Substitutions in a minibinder against a Nocardia DUF4279 protein

The target was the DUF4279 domain-containing protein of Nocardia cyriacigeorgica.

Target sequence: MPAEWTSPNSVLVVTREDLDPHEISRRLGMKPTIALAPDKSRSFKNGAGLWSVAASEGTGTSTGAQIEALSSSILPVRPQLEALGQEGYSIELLIIGHVSGVHQIHISPNIFRSLQSLDLPVAFITRRSASEEDLFWANFEAQT

Starting sequence of the 67-residue minibinder: SNEIDFGDKPLSKVEKILLGAYYRRLKRAKALLEQAKAEGPEMKEMIEALERVIKILEEEIEEVRNN

A model of the two together, with the target as the first chain:
Amino acid sequence: MPAEWTSPNSVLVVTREDLDPHEISRRLGMKPTIALAPDKSRSFKNGAGLWSVAASEGTGTSTGAQIEALSSSILPVRPQLEALGQEGYSIELLIIGHVSGVHQIHISPNIFRSLQSLDLPVAFITRRSASEEDLFWANFEAQT
Amino acid sequence: SNEIDFGDKPLSKVEKILLGAYYRRLKRAKALLEQAKAEGPEMKEMIEALERVIKILEEEIEEVRNN
């Protein structure tokens, strides 16, 4: 059976050319994992402000568990996200995983319903990872 | 500080998020390495594994920053 994606990183991302990260944190009542003010020395898209929050602070959490955790954090502030969307912010979910060969992601019907309830664009993104790092974190997480 | 070094090239939204994740993992690995060194020589295998993981993460960071 194919292995699951490794080192998953599921995030809510908010961007706009002039985004003030402190304002986003205030309106959502959430502390970001990444907060970037606009960089006027760069081109339009590359200089945009960015605010994001990751689903989990730990490693080794399954992608499904991350999606559930992120959904639980976001659902209460959906009205605020809708207001931001109407103000021209780009808001999306990024579900990032690492693969080294034939890997899979299992998304149960409950997880799909969680994603649907957020009513946000979702992108699934893969990147190749080093097998040795993946094995280290898998073994380390199993010992806790 | 928690600063992420994004380098000089233009980075996509996805690349910025990836760097954030890699820097967090690097910070965790370095903290675990210091803890393992403080516990003593019975931790030799853990220390060696963490040093390899740190090198891998630094290479991943450089790849994203420069490509």
């Amino acid at each position: 059976m194919p292995a699951e994606w490794t080192s998953p990183n599921s995030v809510l991302v908010v961007t706009r050319e002039d985004l003030d990260p402190h304002e986003i944190s205030r309106r959502l009542g959430m502390k970001p994992t990444i907060a970037l003010a606009p960089d006027k020395s760069r081109s339009f898209k590359n200089g945009a402000g960015l605010w994001s929050v990751a689903a989990s602070e730990g490693t080794g959490t399954s992608t499904g568990a991350q999606i559930e955790a992120l959904s639980s954090s976001i659902l209460p502030v959906r009205p605020q996200l809708e207001a931001l969307g109407q103000e021209g912010y780009s808001i999306e979910l990024l579900i990032i995983g690492h693969v080294s060969g034939v890997h899979q992601i299992h998304i149960s019907p409950n997880i799909f319903r969680s994603l649907q309830s957020l009513d946000l664009p979702v992108a699934f993104i893969t990147r190749r990872s080093a097998s040795e790092e993946d094995l280290f974190w898998a073994n380390f997480e199993a010992q806790t | 500080s928690n600063e992420i070094d994004f380098g000089d090239k233009p980075l996509s939204k996805v690349e910025k998020i990836l760097l954030g994740a890699y820097y967090r993992r690097l910070k965790r690995a370095k903290a675990l390495l210091e803890q393992a060194k403080a516990e003593g020589p019975e931790m030799k295998e853990m220390i060696e594994a963490l040093e390899r993981v740190i090198k891998i993460l630094e290479e991943e960071i450089e790849e994203v920053r420069n490509n």

Structures and outcomes alike were computed, each effect being judged from the predicted interface without laboratory measurement.

(1) L11I+K13L+E60Y came out level with the starting design in the prediction. In the binder's first helix, Leu13 gave up the lysine's salt bridge to target Glu92 and lay against target Val13 and Leu50. In the second helix, Tyr60 exchanged a salt bridge to target Arg127 for contact with Ser129 and Glu133 and a hydrogen bond to the Ala130 backbone. Binder loop residue 11 still only grazed target Asn46. Gains and losses may have cancelled, and the start remained the running best.

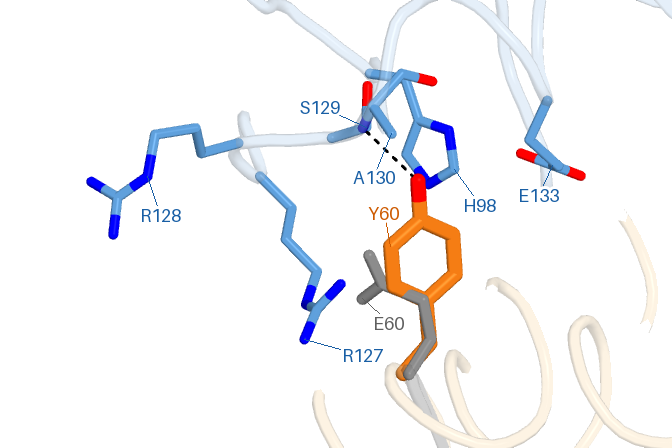
E60Y is shown with the old side chain gray, the new one orange, and target residues including Arg127, Ala130 and Glu133 blue. These views use one predicted model apiece and draw its polar contacts as dashes; the description keeps to bonds found in a majority of the models.

(2) K16S+L57A also finished about even and was not kept. Binder Lys16 had rested on target Leu36 and hydrogen-bonded to the Asn46 backbone, while binder Leu57 had lain against target Glu133. Both shorter replacements scarcely reached the target, suggesting that those contacts contributed little.

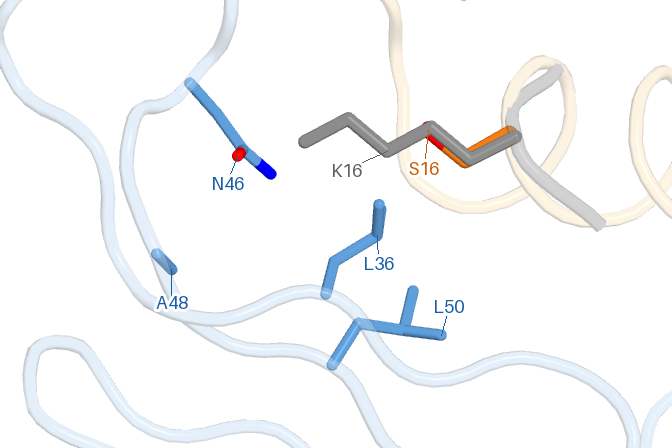
K16S is shown beside target Leu36, Asn46 and Leu50.

(3) R25L came out behind the running best in the prediction. Arg25, on the binder's first helix, had formed a hydrogen bond with target Ser7 and a salt bridge with target Glu133. A leucine side chain can form neither, which probably explained the setback, although the variant could not be placed reliably on the target.

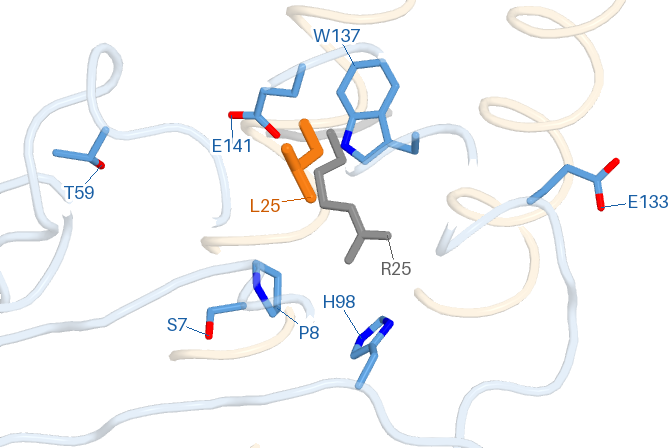
R25L is shown with target Ser7, Glu133 and Trp137.

(4) V53I left the prediction essentially unchanged and was set aside. On the binder's second helix, the larger side chain retained target Glu133 and Phe136 and touched Glu132 instead of Trp137. Either branched hydrophobic residue appeared adequate here.

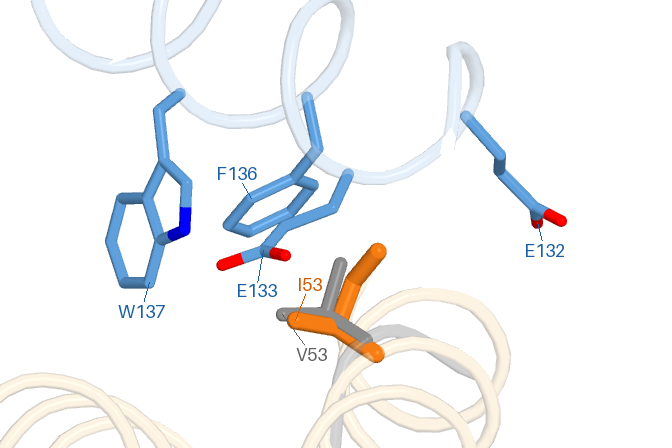
V53I is shown among target Glu132, Glu133, Phe136 and Trp137.

(5) I17E came out ahead in the prediction and became the running best. Ile17, on the binder's first helix, had contacted target Val11, Val13 and Ile96. Glutamate kept both valine contacts and added a hydrogen bond to target Ser52. Its methylene groups apparently served the nonpolar surface while its carboxylate found a hydroxyl partner, so a largely hydrophobic site could still reward a polar tip.

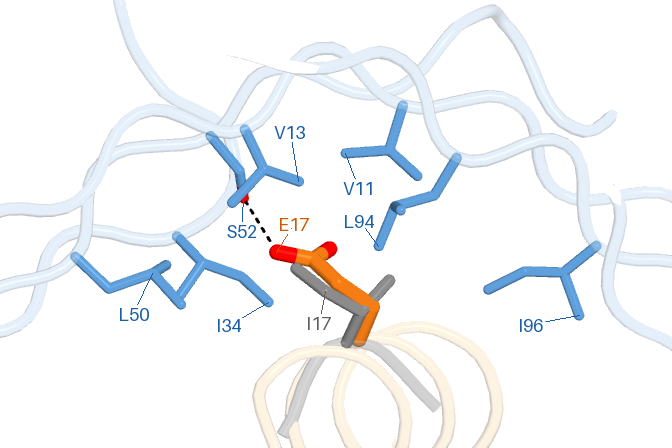
I17E is shown with target Val11, Val13, Ser52 and Ile96.

(6) With R24D+A49I+I56A, the design fell far behind in the prediction. Binder Arg24 had touched target Thr33 and paired with Glu57, while binder Ala49 and Ile56 had met target Phe136 and Glu132, respectively. No dependable arrangement emerged for the variant. Charge repulsion at position 24, crowding at 49 and lost packing at 56 were all plausible but could not be separated.

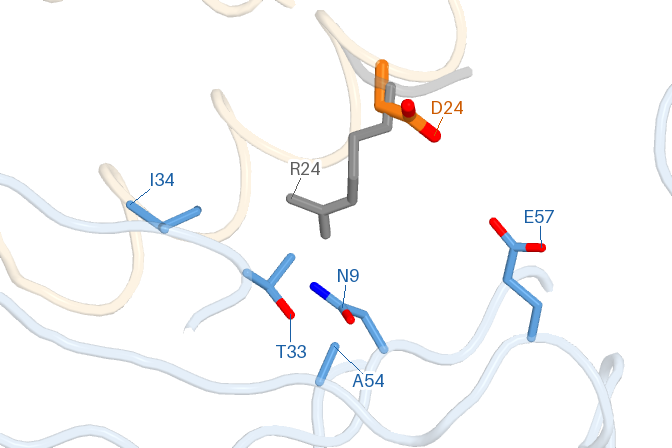
R24D is shown near target Thr33 and Glu57.

(7) P10E tied with the running best and was not retained. In the binder's N-terminal loop, glutamate preserved the proline's contact with target Asn46 and added hydrogen bonds to Ser43 and Asn46. Such bonds may yield little when they merely replace bonds to water.

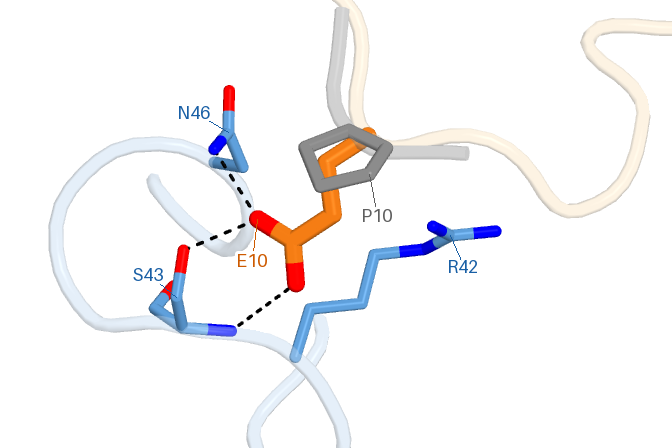
P10E is shown beside target Arg42, Ser43 and Asn46.

(8) The prediction put E17F+Y22W+R28F far behind. All three original residues, on the binder's first helix, had made polar contacts: Glu17 with target Ser52, Tyr22 with target His98 and Arg127, and Arg28 with target Glu141. The aromatic replacements removed the groups responsible and may have been too bulky, but the variant's placement was uncertain and no single substitution could be blamed.

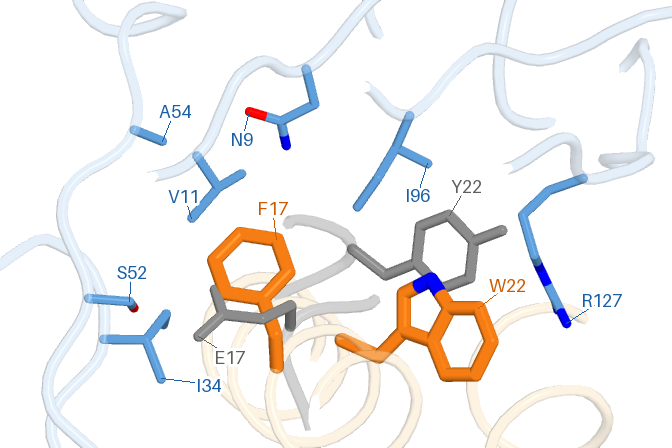
E17F and Y22W are shown with target Val11, Ser52, Ile96 and Arg127.

(9) R24K trailed the running best in the prediction. The binder's lysine preserved the salt bridge to target Glu57 but lost the contact with target Thr33, and new packing elsewhere did not compensate. Positive charge alone therefore seemed insufficient, with arginine's longer reach and flat guanidinium group probably fitting better.

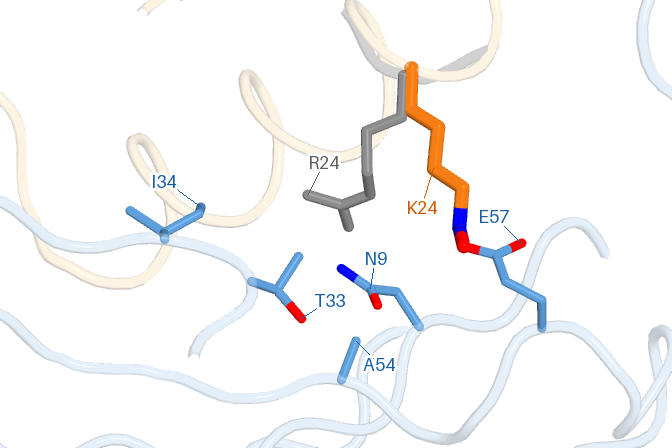
R24K is shown near target Asn9, Thr33 and Glu57.

(10) L18Q+R25F+V64D came out far behind in the prediction, with no trustworthy bound arrangement. Binder Leu18 had leaned on target Arg127, which binder Val64 only brushed, and binder Arg25 had bonded to target Ser7 and Glu133. Losing that arginine probably contributed, as with R25L, though the other substitutions may have added to the cost.

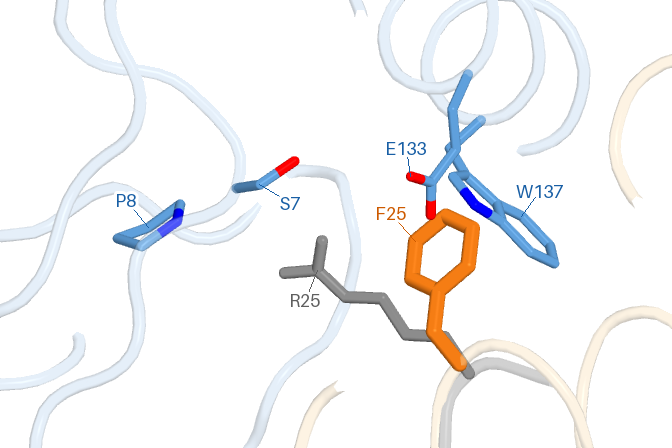
R25F, overlaid on the earlier design's pose, is shown with target Ser7, Glu133 and Trp137.

(11) L11Y+K16V made no appreciable difference to the prediction and was not carried forward. Binder Tyr11 formed main-chain hydrogen bonds with target Ser43 and Lys45, and binder Val16 contacted target Ile34 and Leu50 as well as Leu36. The binder's loop meanwhile lost contacts from Ile4 to target Ile34 and from Gly7 to target Arg42, possibly offsetting these additions.

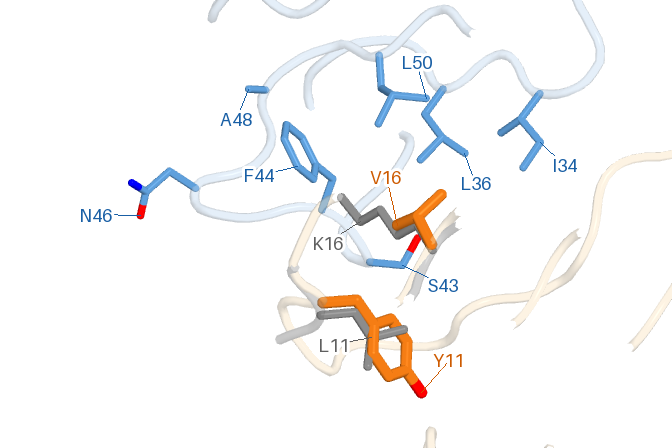
K16V and L11Y are shown with target Ile34, Leu36, Ser43 and Leu50.

(12) E17V+R28M+V53L ended behind the running best in the prediction. Binder Val17 touched target Val11 and Leu94 but could not bond to Ser52. Binder Met28 stayed on target Trp137 without the salt bridge to Glu141, and binder Leu53 kept the valine's partners. The missing polar interactions were a likely cause, although several packing contacts also disappeared elsewhere.

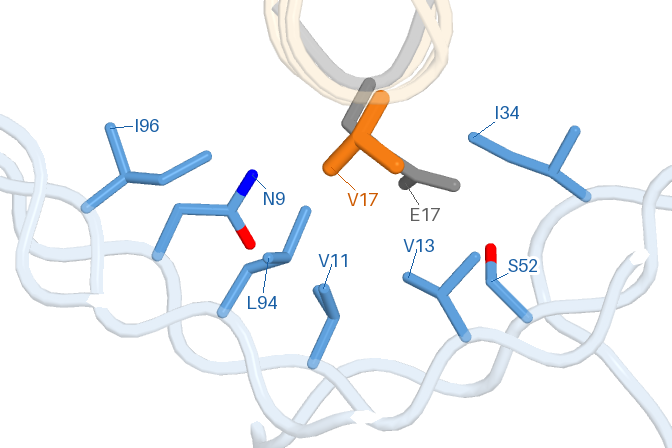
E17V is shown among target Val11, Ser52 and Leu94.

(13) A29I placed the design behind in the prediction. This first-helix position still touched target Trp137, but binder Arg28 lost its contact with that ring and binder Arg25 lost its salt bridge to target Glu133. The added bulk seemingly disturbed neighbours for which alanine had left room.

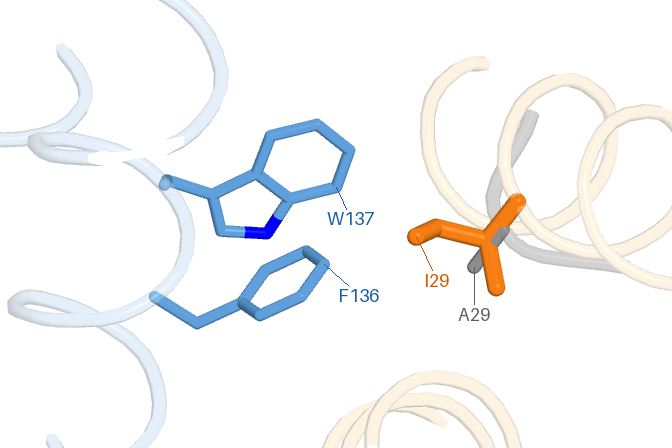
A29I is shown beside target Phe136 and Trp137.

(14) K16V+A21H moved ahead in the prediction, and both substitutions joined I17E in the running best. Binder Val16 again spanned target Ile34, Leu36 and Leu50. Further along the first helix, His21 kept the alanine's contact with target Asn9 and added a hydrogen bond to target Ser7, while binder Arg24 gained one to Asn9. Since K16V had brought no advantage alongside L11Y, His21 was the likelier contributor, but it was not tested alone.

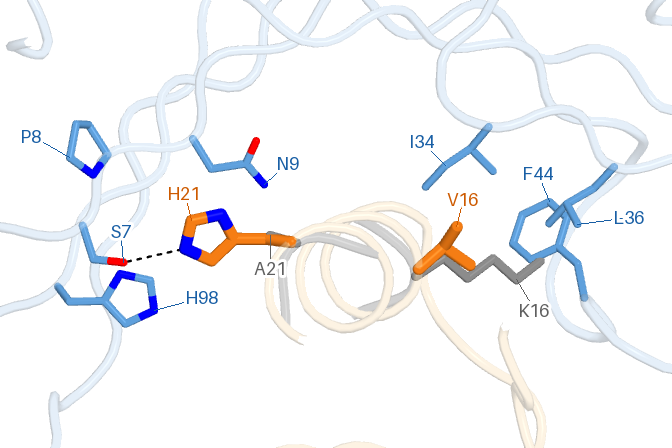
K16V and A21H are shown with target Ser7, Asn9, Ile34 and Leu36.

(15) P10E, made on this new background, came out level and was left out. The glutamate settled against target Lys45, which proline had hardly reached, and binder Leu11 gained a main-chain hydrogen bond to target Ser43. Extra loop contacts again brought no predicted advantage.

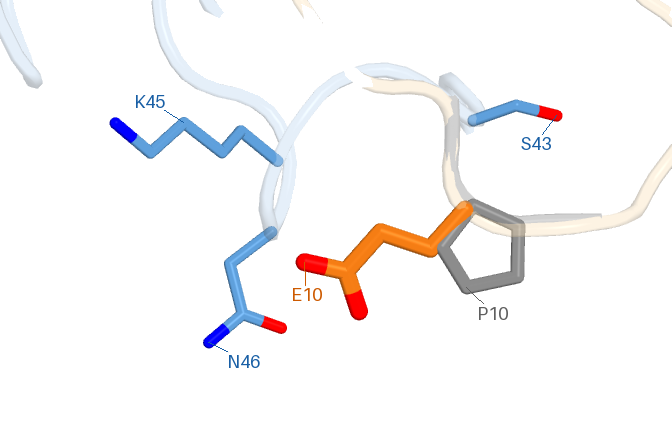
P10E is shown beside target Ser43, Lys45 and Asn46.

(16) K13W+L18W+H21N dropped far behind in the prediction. Binder Trp13 lost the salt bridge to target Glu92 and lay against Thr15, Phe44, Lys45 and Leu50, while binder Trp18 reached target Ile96 as well as Arg127. Binder Asn21 lacked the bond to target Ser7, and binder Val16 parted from target Leu36 and Leu50. The large indole rings may have made their contacts at the expense of the surrounding fit.

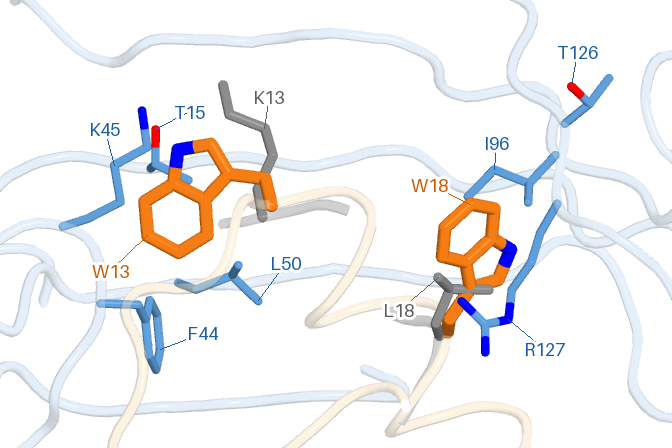
K13W and L18W are shown with target Phe44, Leu50, Ile96 and Arg127.

(17) P10E+H21F+E60H came out ahead in the prediction, and all three were carried forward. Binder Phe21 gave up the hydrogen bond to target Ser7 but spread across Ser7, Asn9, Glu57 and His98. Binder His60 replaced the salt bridge to target Arg127 with hydrogen bonds to Arg127 and Glu133, and binder Glu10 rested on target Lys45. Because P10E alone had been neutral, the gain probably involved broader packing at 21, the new bonds at 60, or both.

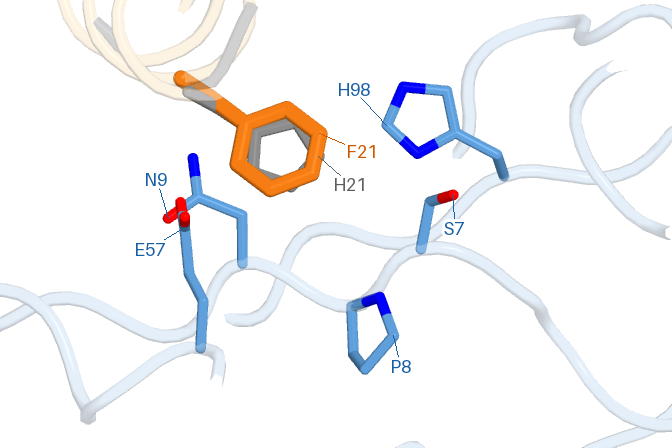
H21F is shown among target Ser7, Asn9, Glu57 and His98.

(18) I4F+L11E+E17D finished far behind in the prediction and could not be positioned with confidence. Binder Ile4 had only skimmed target Ile34, whereas binder Leu11 had made main-chain bonds to target Ser43 and Lys45. Aspartate at 17, one methylene shorter than glutamate, may have been unable to reach target Ser52 while covering Val11 and Val13, though the loop substitutions could also have been responsible.

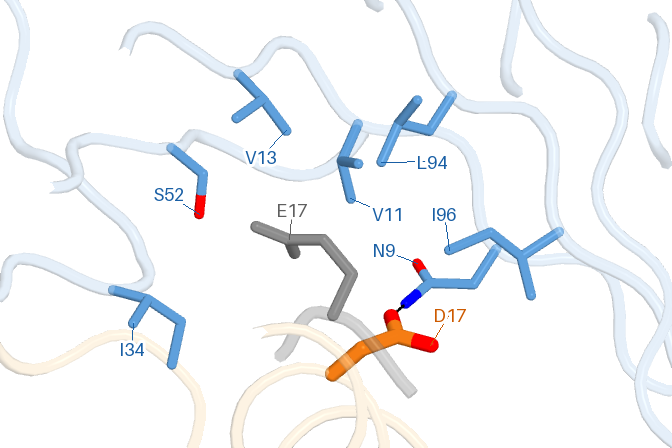
E17D is shown with target Val11, Val13 and Ser52.

The best design overall was variant 17, which differed from the start by P10E+K16V+I17E+A21F+E60H. It came out far ahead of the start in the prediction, with a confidently modelled interface.

Final sequence: SNEIDFGDKELSKVEVELLGFYYRRLKRAKALLEQAKAEGPEMKEMIEALERVIKILEEHIEEVRNN

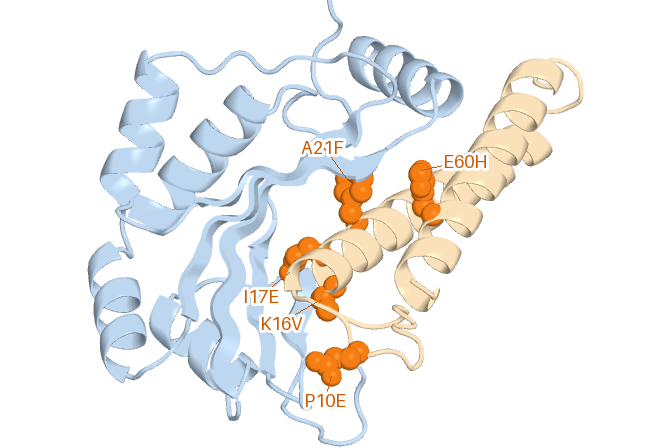
The final complex is shown with the target pale blue, the binder pale orange and the side chains that differ from the start as orange spheres.

The predictions favored a binder whose first helix combined nonpolar packing with well-placed polar groups. Single substitutions gave the firmest evidence: glutamate at binder position 17, crossing target Val11 and Val13 to Ser52; arginine at 24, facing target Thr33 and Glu57; arginine at 25, bonding to target Ser7; and a small residue at 29. Valine at 16 on the target's Ile34, Leu36 and Leu50 patch, phenylalanine at 21 and histidine at 60 were supported only in combination.

The favored interface also retained binder Lys13 against target Glu92, binder Leu18 and Tyr22 against target Arg127, and binder Arg28 against target Trp137 and Phe140. Hydrophobic second-helix residues at 46, 49, 50 and 53 covered target Phe136. The predictions disfavored hydrophobic replacements for Arg25, lysine at 24 and added bulk at 29. Variants with phenylalanine, valine or aspartate at 17, aspartate at 24, or tryptophans at 13 and 18 also fell behind, though always with other substitutions present. Additional contacts from the N-terminal loop offered no predicted benefit by themselves.